# Mutating a nanobody against a bacterial aldehyde-activating protein

Target, a bacterial aldehyde-activating protein: METEAQKTRTGSCLCSGVQFEGRLKDNHVEACHCSMCRKWSAGPVIATPLDFDSVKFKSDSSLAWYKSSEWAERGFCSQCGSNLFYRLQDPEAKLLICMVGALDDDSDLHMERHICVDGKPDYYEFADDTPRLTSEELFAESS

Starting nanobody, numbered sequentially rather than by an antibody scheme: DVQLQASGGGSVQAGGSLRLSCVASQNISGMPLIGWYRQVPGSQRERVALIVIGVIVYAGSVEGRFTISRDNAKNSIYLQMNNLKPEDSAVYYCRAAGPNSYWGQGTQVTVSS

Predicted structure:
Amino acid sequence: METEAQKTRTGSCLCSGVQFEGRLKDNHVEACHCSMCRKWSAGPVIATPLDFDSVKFKSDSSLAWYKSSEWAERGFCSQCGSNLFYRLQDPEAKLLICMVGALDDDSDLHMERHICVDGKPDYYEFADDTPRLTSEELFAESS
Amino acid sequence: DVQLQASGGGSVQAGGSLRLSCVASQNISGMPLIGWYRQVPGSQRERVALIVIGVIVYAGSVEGRFTISRDNAKNSIYLQMNNLKPEDSAVYYCRAAGPNSYWGQGTQVTVSS
């Protein structure tokens, strides 16, 4: 398998009040079906981690953060409502997750897995055959 | 209700090691936040080492010296503390949190110079 340095990608909200660039950790995305993500986005979120230290904002004038739990914040554009990021509140965690629909070019990304499927309702399914993990299974893998 | 029982504290000379254990009464492997905090009298509890949605985070003062781990089969969380300093003296509390938050009763660590 070839390994390549991840390219710098650009992204923005609908109104361009938030504009950013950064590298992904890899070309894989995952779908989260937990109830909090579904309430936030009116559906599952599809997201991937950014390389935290590579992230630069060209504009963040309308970037807002909502503290959605004791440990996490959700980033969105306060002007147009675009849901953009998920981060851990503790900056030493260096975790910034991008909603991949905000990227200008996501054509080379592919689904790796579905997480928190214990929160998924029955009215939709994804056609891919990648692994499906409950939240318990996901957190049991932490290391 | 989940009950957490912390143990393994004690007195040690500076440079020594201790291993803390926290045993849960029920399965906690699905909880998004587990880990250890500490508190000295008169201060607020502070984060020491956490596993948050699979990400391990250490306080800067303990990084490289402390190691958090877990054994899901035993419903247990551990903190290996090496190269202990007098500043590490505190009551150490384990925590597991999701929709609800649960705390252990604490275990005293005392490091003498």

All structures and changes in binding described here were predicted by computation, and none was confirmed by measurement.

## Round 1: Ser29Val/Val52Met

The Ser29Val/Val52Met variant was assessed for binding to the target and was predicted to bind far less strongly than the starting design.

In the starting nanobody, Ser29 in CDR1 hydrogen-bonded to target Glu136, while Val52 in CDR2 packed against target Trp71 and Leu88. The variant could not be placed reliably on the target. Valine has no hydroxyl to offer a carboxylate, and the longer methionine may have fitted poorly, but the two effects could not be separated. The starting design remained the incumbent, the best design so far.

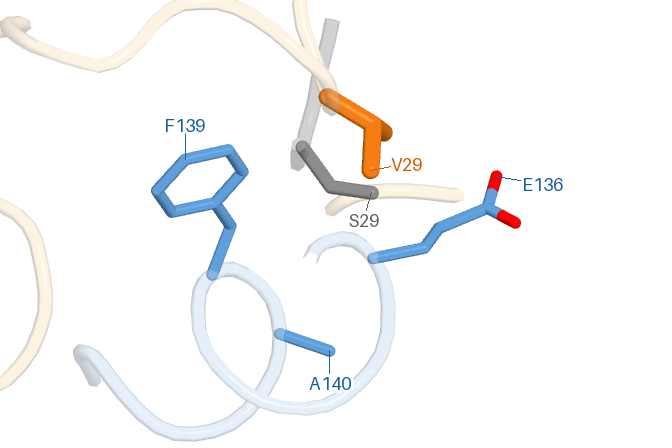
Ser29Val near target Glu136, Phe139 and Ala140, with the old side chain gray, the new one orange and target residues blue. Only one of the repeated predictions is pictured each time, with dashes for its possible hydrogen bonds; a bond that most other predictions lack is treated as absent in the text.

## Round 2: Ser29Asn/Val57Ile

Carrying Ser29Asn/Val57Ile, the nanobody was predicted to bind better than the incumbent.

Asn29 rested against target Glu136 in place of serine's hydrogen bond. In CDR2, Val57 had packed on target Glu92 and Ala93; isoleucine, one carbon larger, lay against Asp90 and Ala93. Better filling of this surface may have outweighed two apparent costs in the framework: Arg47 lost its salt bridge to target Glu92, and the nanobody's Glu63 came close to that same acid. Both mutations were carried forward.

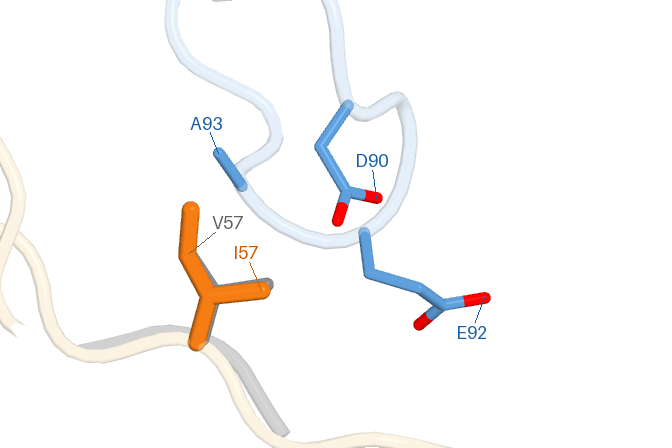
Val57Ile beside target Asp90, Glu92 and Ala93.

## Round 3: Met31Ala/Gly98Ser

The predicted effect of Met31Ala/Gly98Ser on affinity was detrimental.

Position 31 in CDR1 only grazed target Phe139, whether methionine or alanine. In CDR3, Gly98 had brushed target Trp71, whereas serine made no lasting contact. The nanobody shifted on the target, and framework Asn72 lost its hydrogen bond to the backbone of target Ala140. These peripheral residues may have helped shape their loops. Neither mutation was kept.

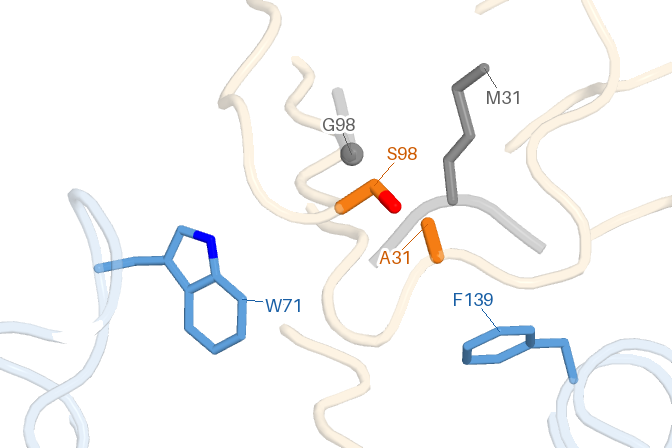
Met31Ala and Gly98Ser with target Trp71 and Phe139.

## Round 4: Val52Tyr/Ile53Leu

In predicted binding, the Val52Tyr/Ile53Leu variant was impaired.

Val52 had packed on target Trp71. Tyrosine kept that contact, reached Leu88 and hydrogen-bonded to Trp71 and Tyr86. Its CDR2 neighbor fared differently: Ile53 had packed on target Tyr86, Leu88 and Phe139, but leucine retained only Phe139. The new hydrogen bonds were evidently not enough, perhaps because the larger ring or leucine's different branching disturbed the hydrophobic fit. The incumbent stood.

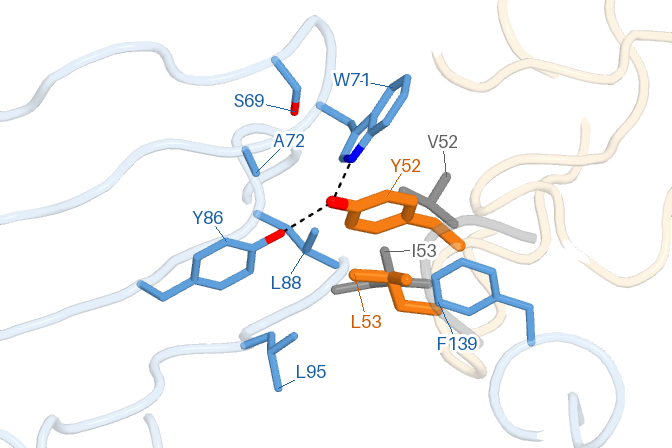
Val52Tyr and Ile53Leu among target Trp71, Tyr86, Leu88 and Phe139.

## Round 5: Gly54Asn/Ala97Leu

Comparing Gly54Asn/Ala97Leu with the incumbent, the predicted advantage in binding went to the variant.

Gly54 in CDR2 had scarcely met target Ser143. Asparagine reached a target helix, packing on Leu138 and hydrogen-bonding to Glu141. In CDR3, Ala97 had only skimmed target Trp71, while leucine packed on both Trp71 and Glu70. Each mutation thus turned a marginal position into a contact, with an amide meeting an acid and a hydrocarbon meeting an aromatic ring. Either or both could have produced the gain.

Nearby, the nanobody's Ile53 traded target Tyr86 and Leu88 for Leu138, its Ile57 picked up target Glu92, and its Asn72 lost the hydrogen bond to target Ala140. The variant became the incumbent.

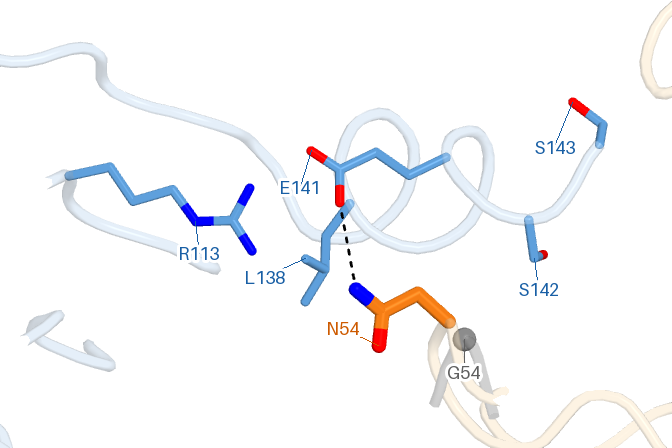
Gly54Asn beside target Leu138, Glu141 and Ser142.

## Round 6: Asn29Asp/Ile56Leu

When Asn29Asp/Ile56Leu was assessed, the variant was predicted to bind the target far less strongly than the incumbent.

Aspartate resembles asparagine in shape, but at position 29 it set a negative charge next to target Glu136, making repulsion a likely cause. In CDR2, Ile56 had lightly touched target Ser142, and leucine held no steady contact here. The nanobody's Asn54 also exchanged its hydrogen bond to target Glu141 for one to the Leu138 backbone. The pair was discarded.

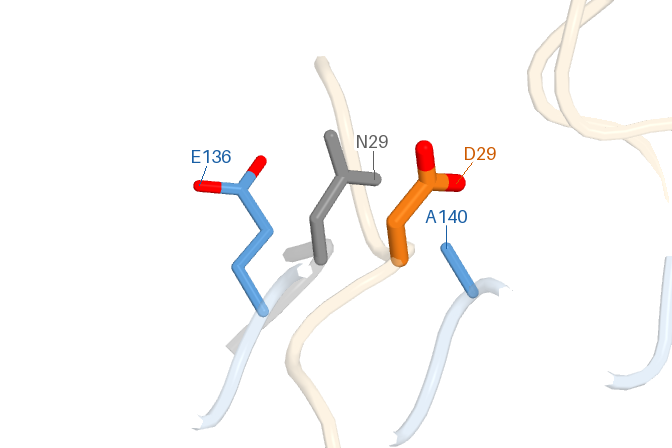
Asn29Asp near target Glu136 and Ala140.

## Round 7: Met31Glu/Leu33Met

With Met31Glu/Leu33Met in CDR1, the nanobody was expected to bind worse than the incumbent.

Glu31 grazed target Phe139 just as methionine had, and Met33 lost the faint contact of Leu33 with target Trp71. Such small differences did not clearly explain the result, although an added acid may have been unwelcome near this acidic surface. The incumbent was retained.

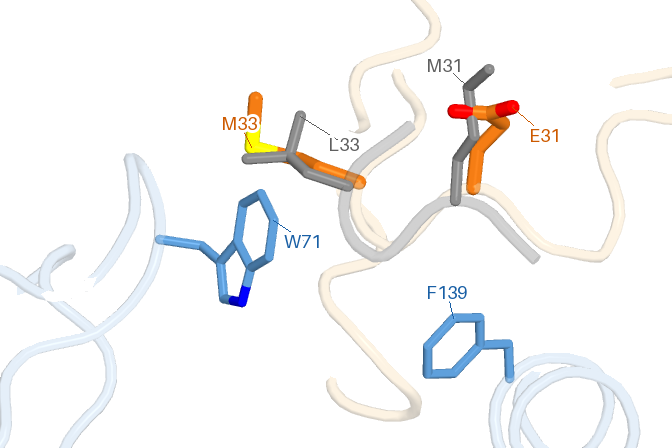
Leu33Met and Met31Glu with target Trp71 and Phe139.

## Round 8: Met31Phe/Asn54Val

For Met31Phe/Asn54Val, the computed effect on affinity was strongly detrimental.

No dependable binding arrangement emerged. Valine could not supply the hydrogen bond from Asn54 to target Glu141, and phenylalanine put a rigid ring where Met31 had only brushed target Phe139. Every replacement of Met31 so far had accompanied a predicted loss, but always alongside another mutation, so its own share remained uncertain. Neither change was adopted.

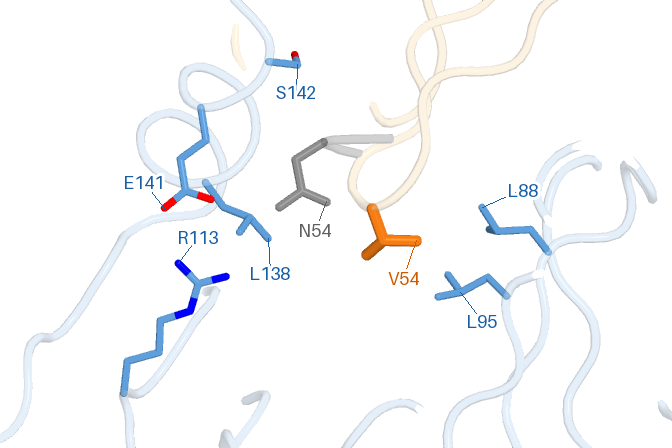
Asn54Val laid onto the earlier design's pose, near target Leu138, Glu141 and Ser142.

## Round 9: Ile56Leu/Pro99Glu

As far as predicted binding went, the Ile56Leu/Pro99Glu variant was improved.

Leu56 packed against target Ser142, which isoleucine had hardly reached. Position 99 in CDR3 had no stable target contact as proline or glutamate, although an indirect effect on the loop was possible. Ile56Leu had also appeared in round 6, without this packing. Its contribution therefore seemed to depend on context, and Asn29Asp became the stronger suspect for that earlier loss. Both new mutations entered the incumbent.

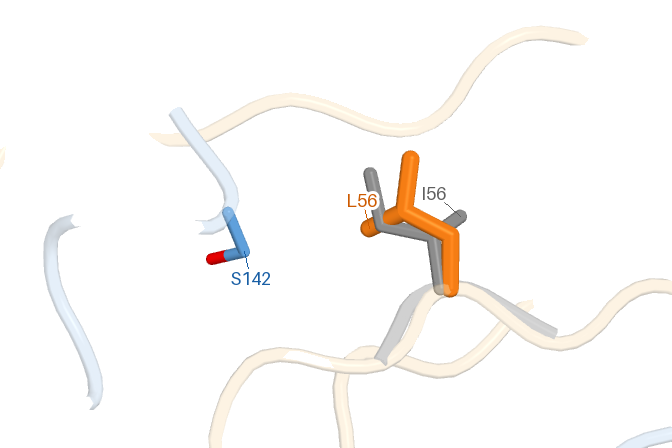
Ile56Leu beside target Ser142.

## Round 10: Gly30Tyr/Ile53Ser

Between Gly30Tyr/Ile53Ser and the incumbent, predicted binding favored the incumbent by a wide margin.

Ile53 had packed against target Leu138 and Phe139, a hydrophobic surface poorly suited to small, polar serine. Gly30 in CDR1 had lain at the edge of target Glu136 and Phe139, where tyrosine may have been too bulky. The variant had no credible modelled position from which to test either explanation, and it was set aside.

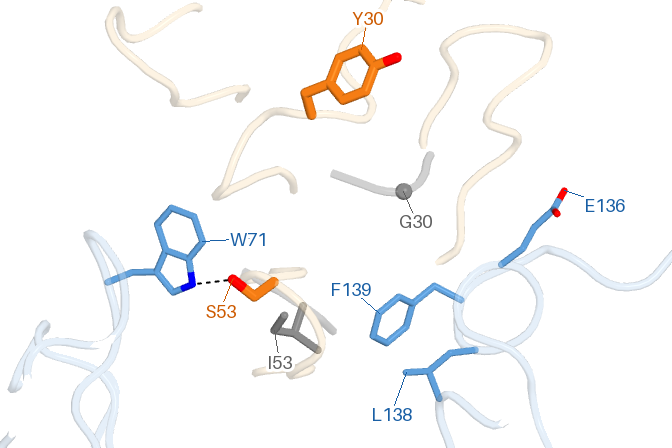
Ile53Ser and Gly30Tyr near target Trp71, Glu136, Leu138 and Phe139.

## Round 11: Ile53Tyr/Leu97Lys

Assessed against the target, the Ile53Tyr/Leu97Lys variant was predicted to bind much more weakly than the incumbent.

Again the complex could not be modelled with confidence. Lysine might seem a good partner for target Glu70, but it replaced a leucine that also packed on target Trp71. Tyrosine, meanwhile, may not have fitted where Ile53 met target Leu138 and Phe139. Together with the leucine and serine variants, this suggested that position 53 needed isoleucine's particular shape, though none was tested alone. The incumbent stayed.

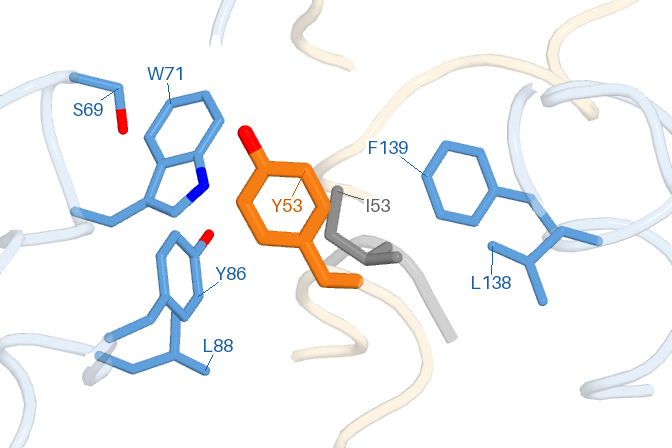
Ile53Tyr among target Tyr86, Leu88, Leu138 and Phe139.

## Round 12: Ile34Val/Leu50Lys

Bearing Ile34Val/Leu50Lys, the nanobody was predicted to bind about as well as the incumbent.

Position 34 in CDR1 made no steady target contact in either form. In CDR2, Leu50 had only brushed target Asp90, whereas lysine packed against it and formed a salt bridge. Framework Arg47 regained its bridge to target Glu92, while framework Arg70 lost its packing on target Ser143. The cost of stripping water from charged groups may have cancelled the benefit of pairing them. The mutations were not carried forward.

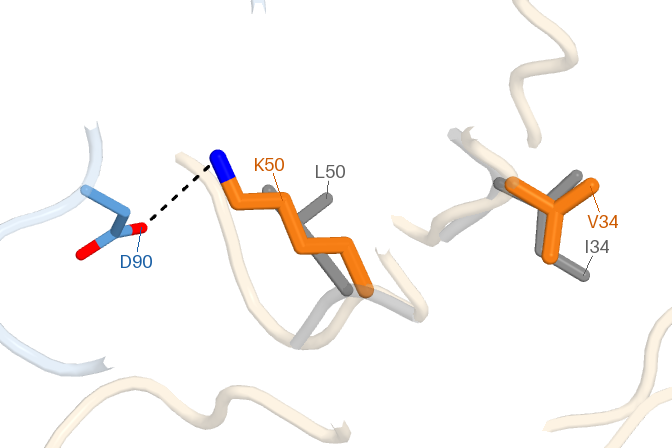
Leu50Lys and Ile34Val with target Asp90.

## Round 13: Val55Leu/Ile57Thr

The expected effect of Val55Leu/Ile57Thr on affinity was severely detrimental.

In CDR2, Val55 had packed on target Leu88, but the longer leucine met Leu95 instead. Ile57 had covered target Asp90, Glu92 and Ala93; threonine packed only on Ala93 and hydrogen-bonded to Asp90. The backbone of the nanobody's Gly60 also gained a hydrogen bond to target Glu92. As in round 4, new polar contacts apparently failed to compensate for altered packing, and the incumbent was kept.

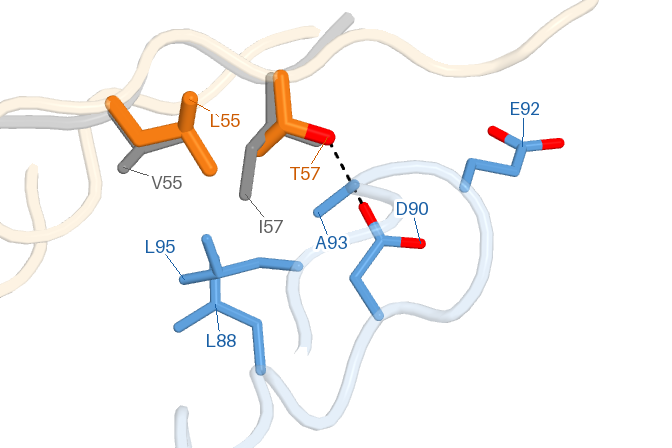
Ile57Thr and Val55Leu among target Leu88, Asp90, Glu92, Ala93 and Leu95.

## Round 14: Glu99Thr/Ser101Asp

Predicted binding was impaired in the Glu99Thr/Ser101Asp variant.

Neither CDR3 position held a target contact before or after mutation. Elsewhere, the nanobody's Asn54 lost its packing on target Leu138, and its Arg47 came to rest on target Glu92. Any effect was presumably indirect, since the contacts offered no clear explanation. Both mutations were dropped.

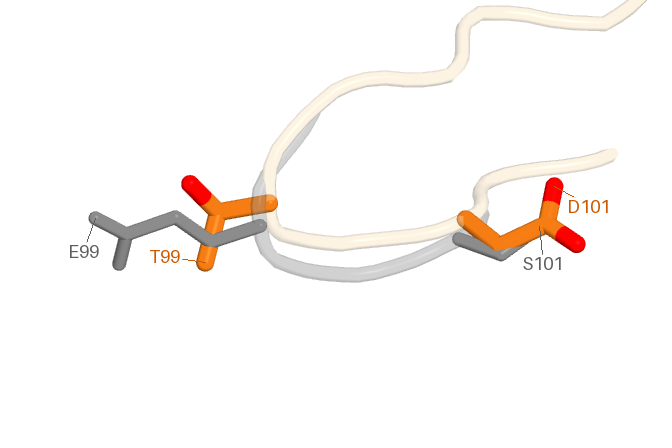
Ser101Asp and Glu99Thr, with no target residue close enough to be drawn.

## Round 15: Asn27Gly/Arg95Gln

With Asn27Gly/Arg95Gln set against the incumbent, the incumbent held a large advantage in predicted binding.

Arg95 in CDR3 had formed a salt bridge with target Glu70, and the shorter, neutral glutamine made no lasting contact. Gly27 in CDR1 gave up only the slight contact of asparagine with target Glu136. The nanobody's Asn54 also slipped off target Leu138. The missing salt bridge was the most plausible cause, although glycine may have loosened CDR1. The incumbent was unchanged.

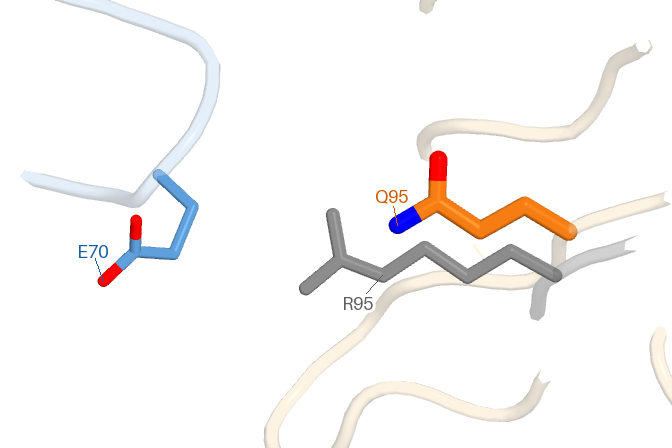
Arg95Gln beside target Glu70.

## Round 16: Pro32Val/Ile57Leu

The Pro32Val/Ile57Leu variant, assessed in turn, was predicted to bind far less strongly than the incumbent.

Pro32 in CDR1 had packed on target Trp71, and Ile57 on target Asp90, Glu92 and Ala93. The variant found no reliable placement. Both mutations preserved hydrophobicity, but valine removed proline's backbone constraint and leucine moved the side-chain branch outward, so shape may have mattered more than polarity. Neither was retained.

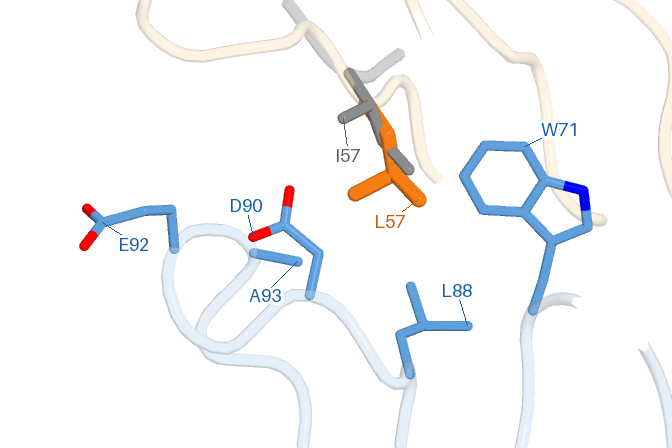
Ile57Leu near target Asp90, Glu92 and Ala93.

## The final design

The best design overall came from round 9 and carried Ser29Asn/Gly54Asn/Ile56Leu/Val57Ile/Ala97Leu/Pro99Glu. It was predicted to bind far better than the starting nanobody, with moderate confidence in the modelled interface.

Final sequence: DVQLQASGGGSVQAGGSLRLSCVASQNINGMPLIGWYRQVPGSQRERVALIVINVLIYAGSVEGRFTISRDNAKNSIYLQMNNLKPEDSAVYYCRALGENSYWGQGTQVTVSS

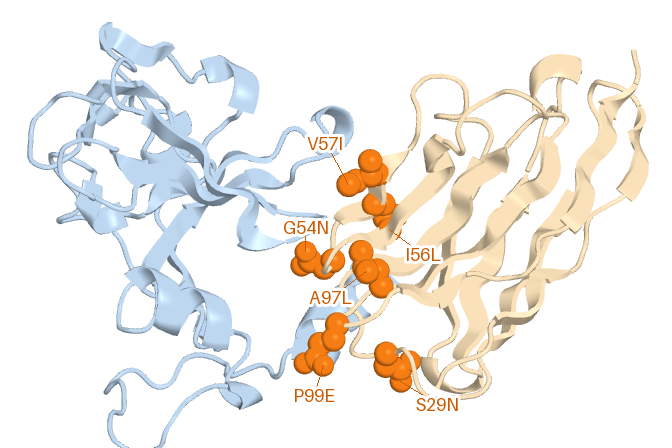
The whole final complex, with the target pale blue, the nanobody pale orange and side chains that differ from the start as orange spheres.

## What the predictions favored against this target

Because mutations came in pairs, individual preferences remained inferences. The predictions favored closely fitted nonpolar side chains, chiefly in CDR2. The nanobody's Val52 and Val55 met target Leu88, Ile53 met Leu138 and Phe139, Leu56 met Ser142, and Ile57 covered Asp90, Glu92 and Ala93. Target Trp71 was shared by the nanobody's Pro32, Val52 and Leu97.

At the target's acidic residues, the favored design placed neutral amides at nanobody positions 29 and 54, facing Glu136 and Glu141, and arginines at 95 and 47, pairing with Glu70 and Asp90. An additional lysine at position 50 brought no predicted gain.

The changes to avoid were an acid at nanobody position 29, valine in place of the polar residues at 29 or 54, loss of the charge at 95, and replacement of Pro32, Met31 or the fitted aliphatic residues, even with close relatives. Overall, the predictions favored extending marginal positions into contact, as at 54 and 97, over trading established packing for extra hydrogen bonds.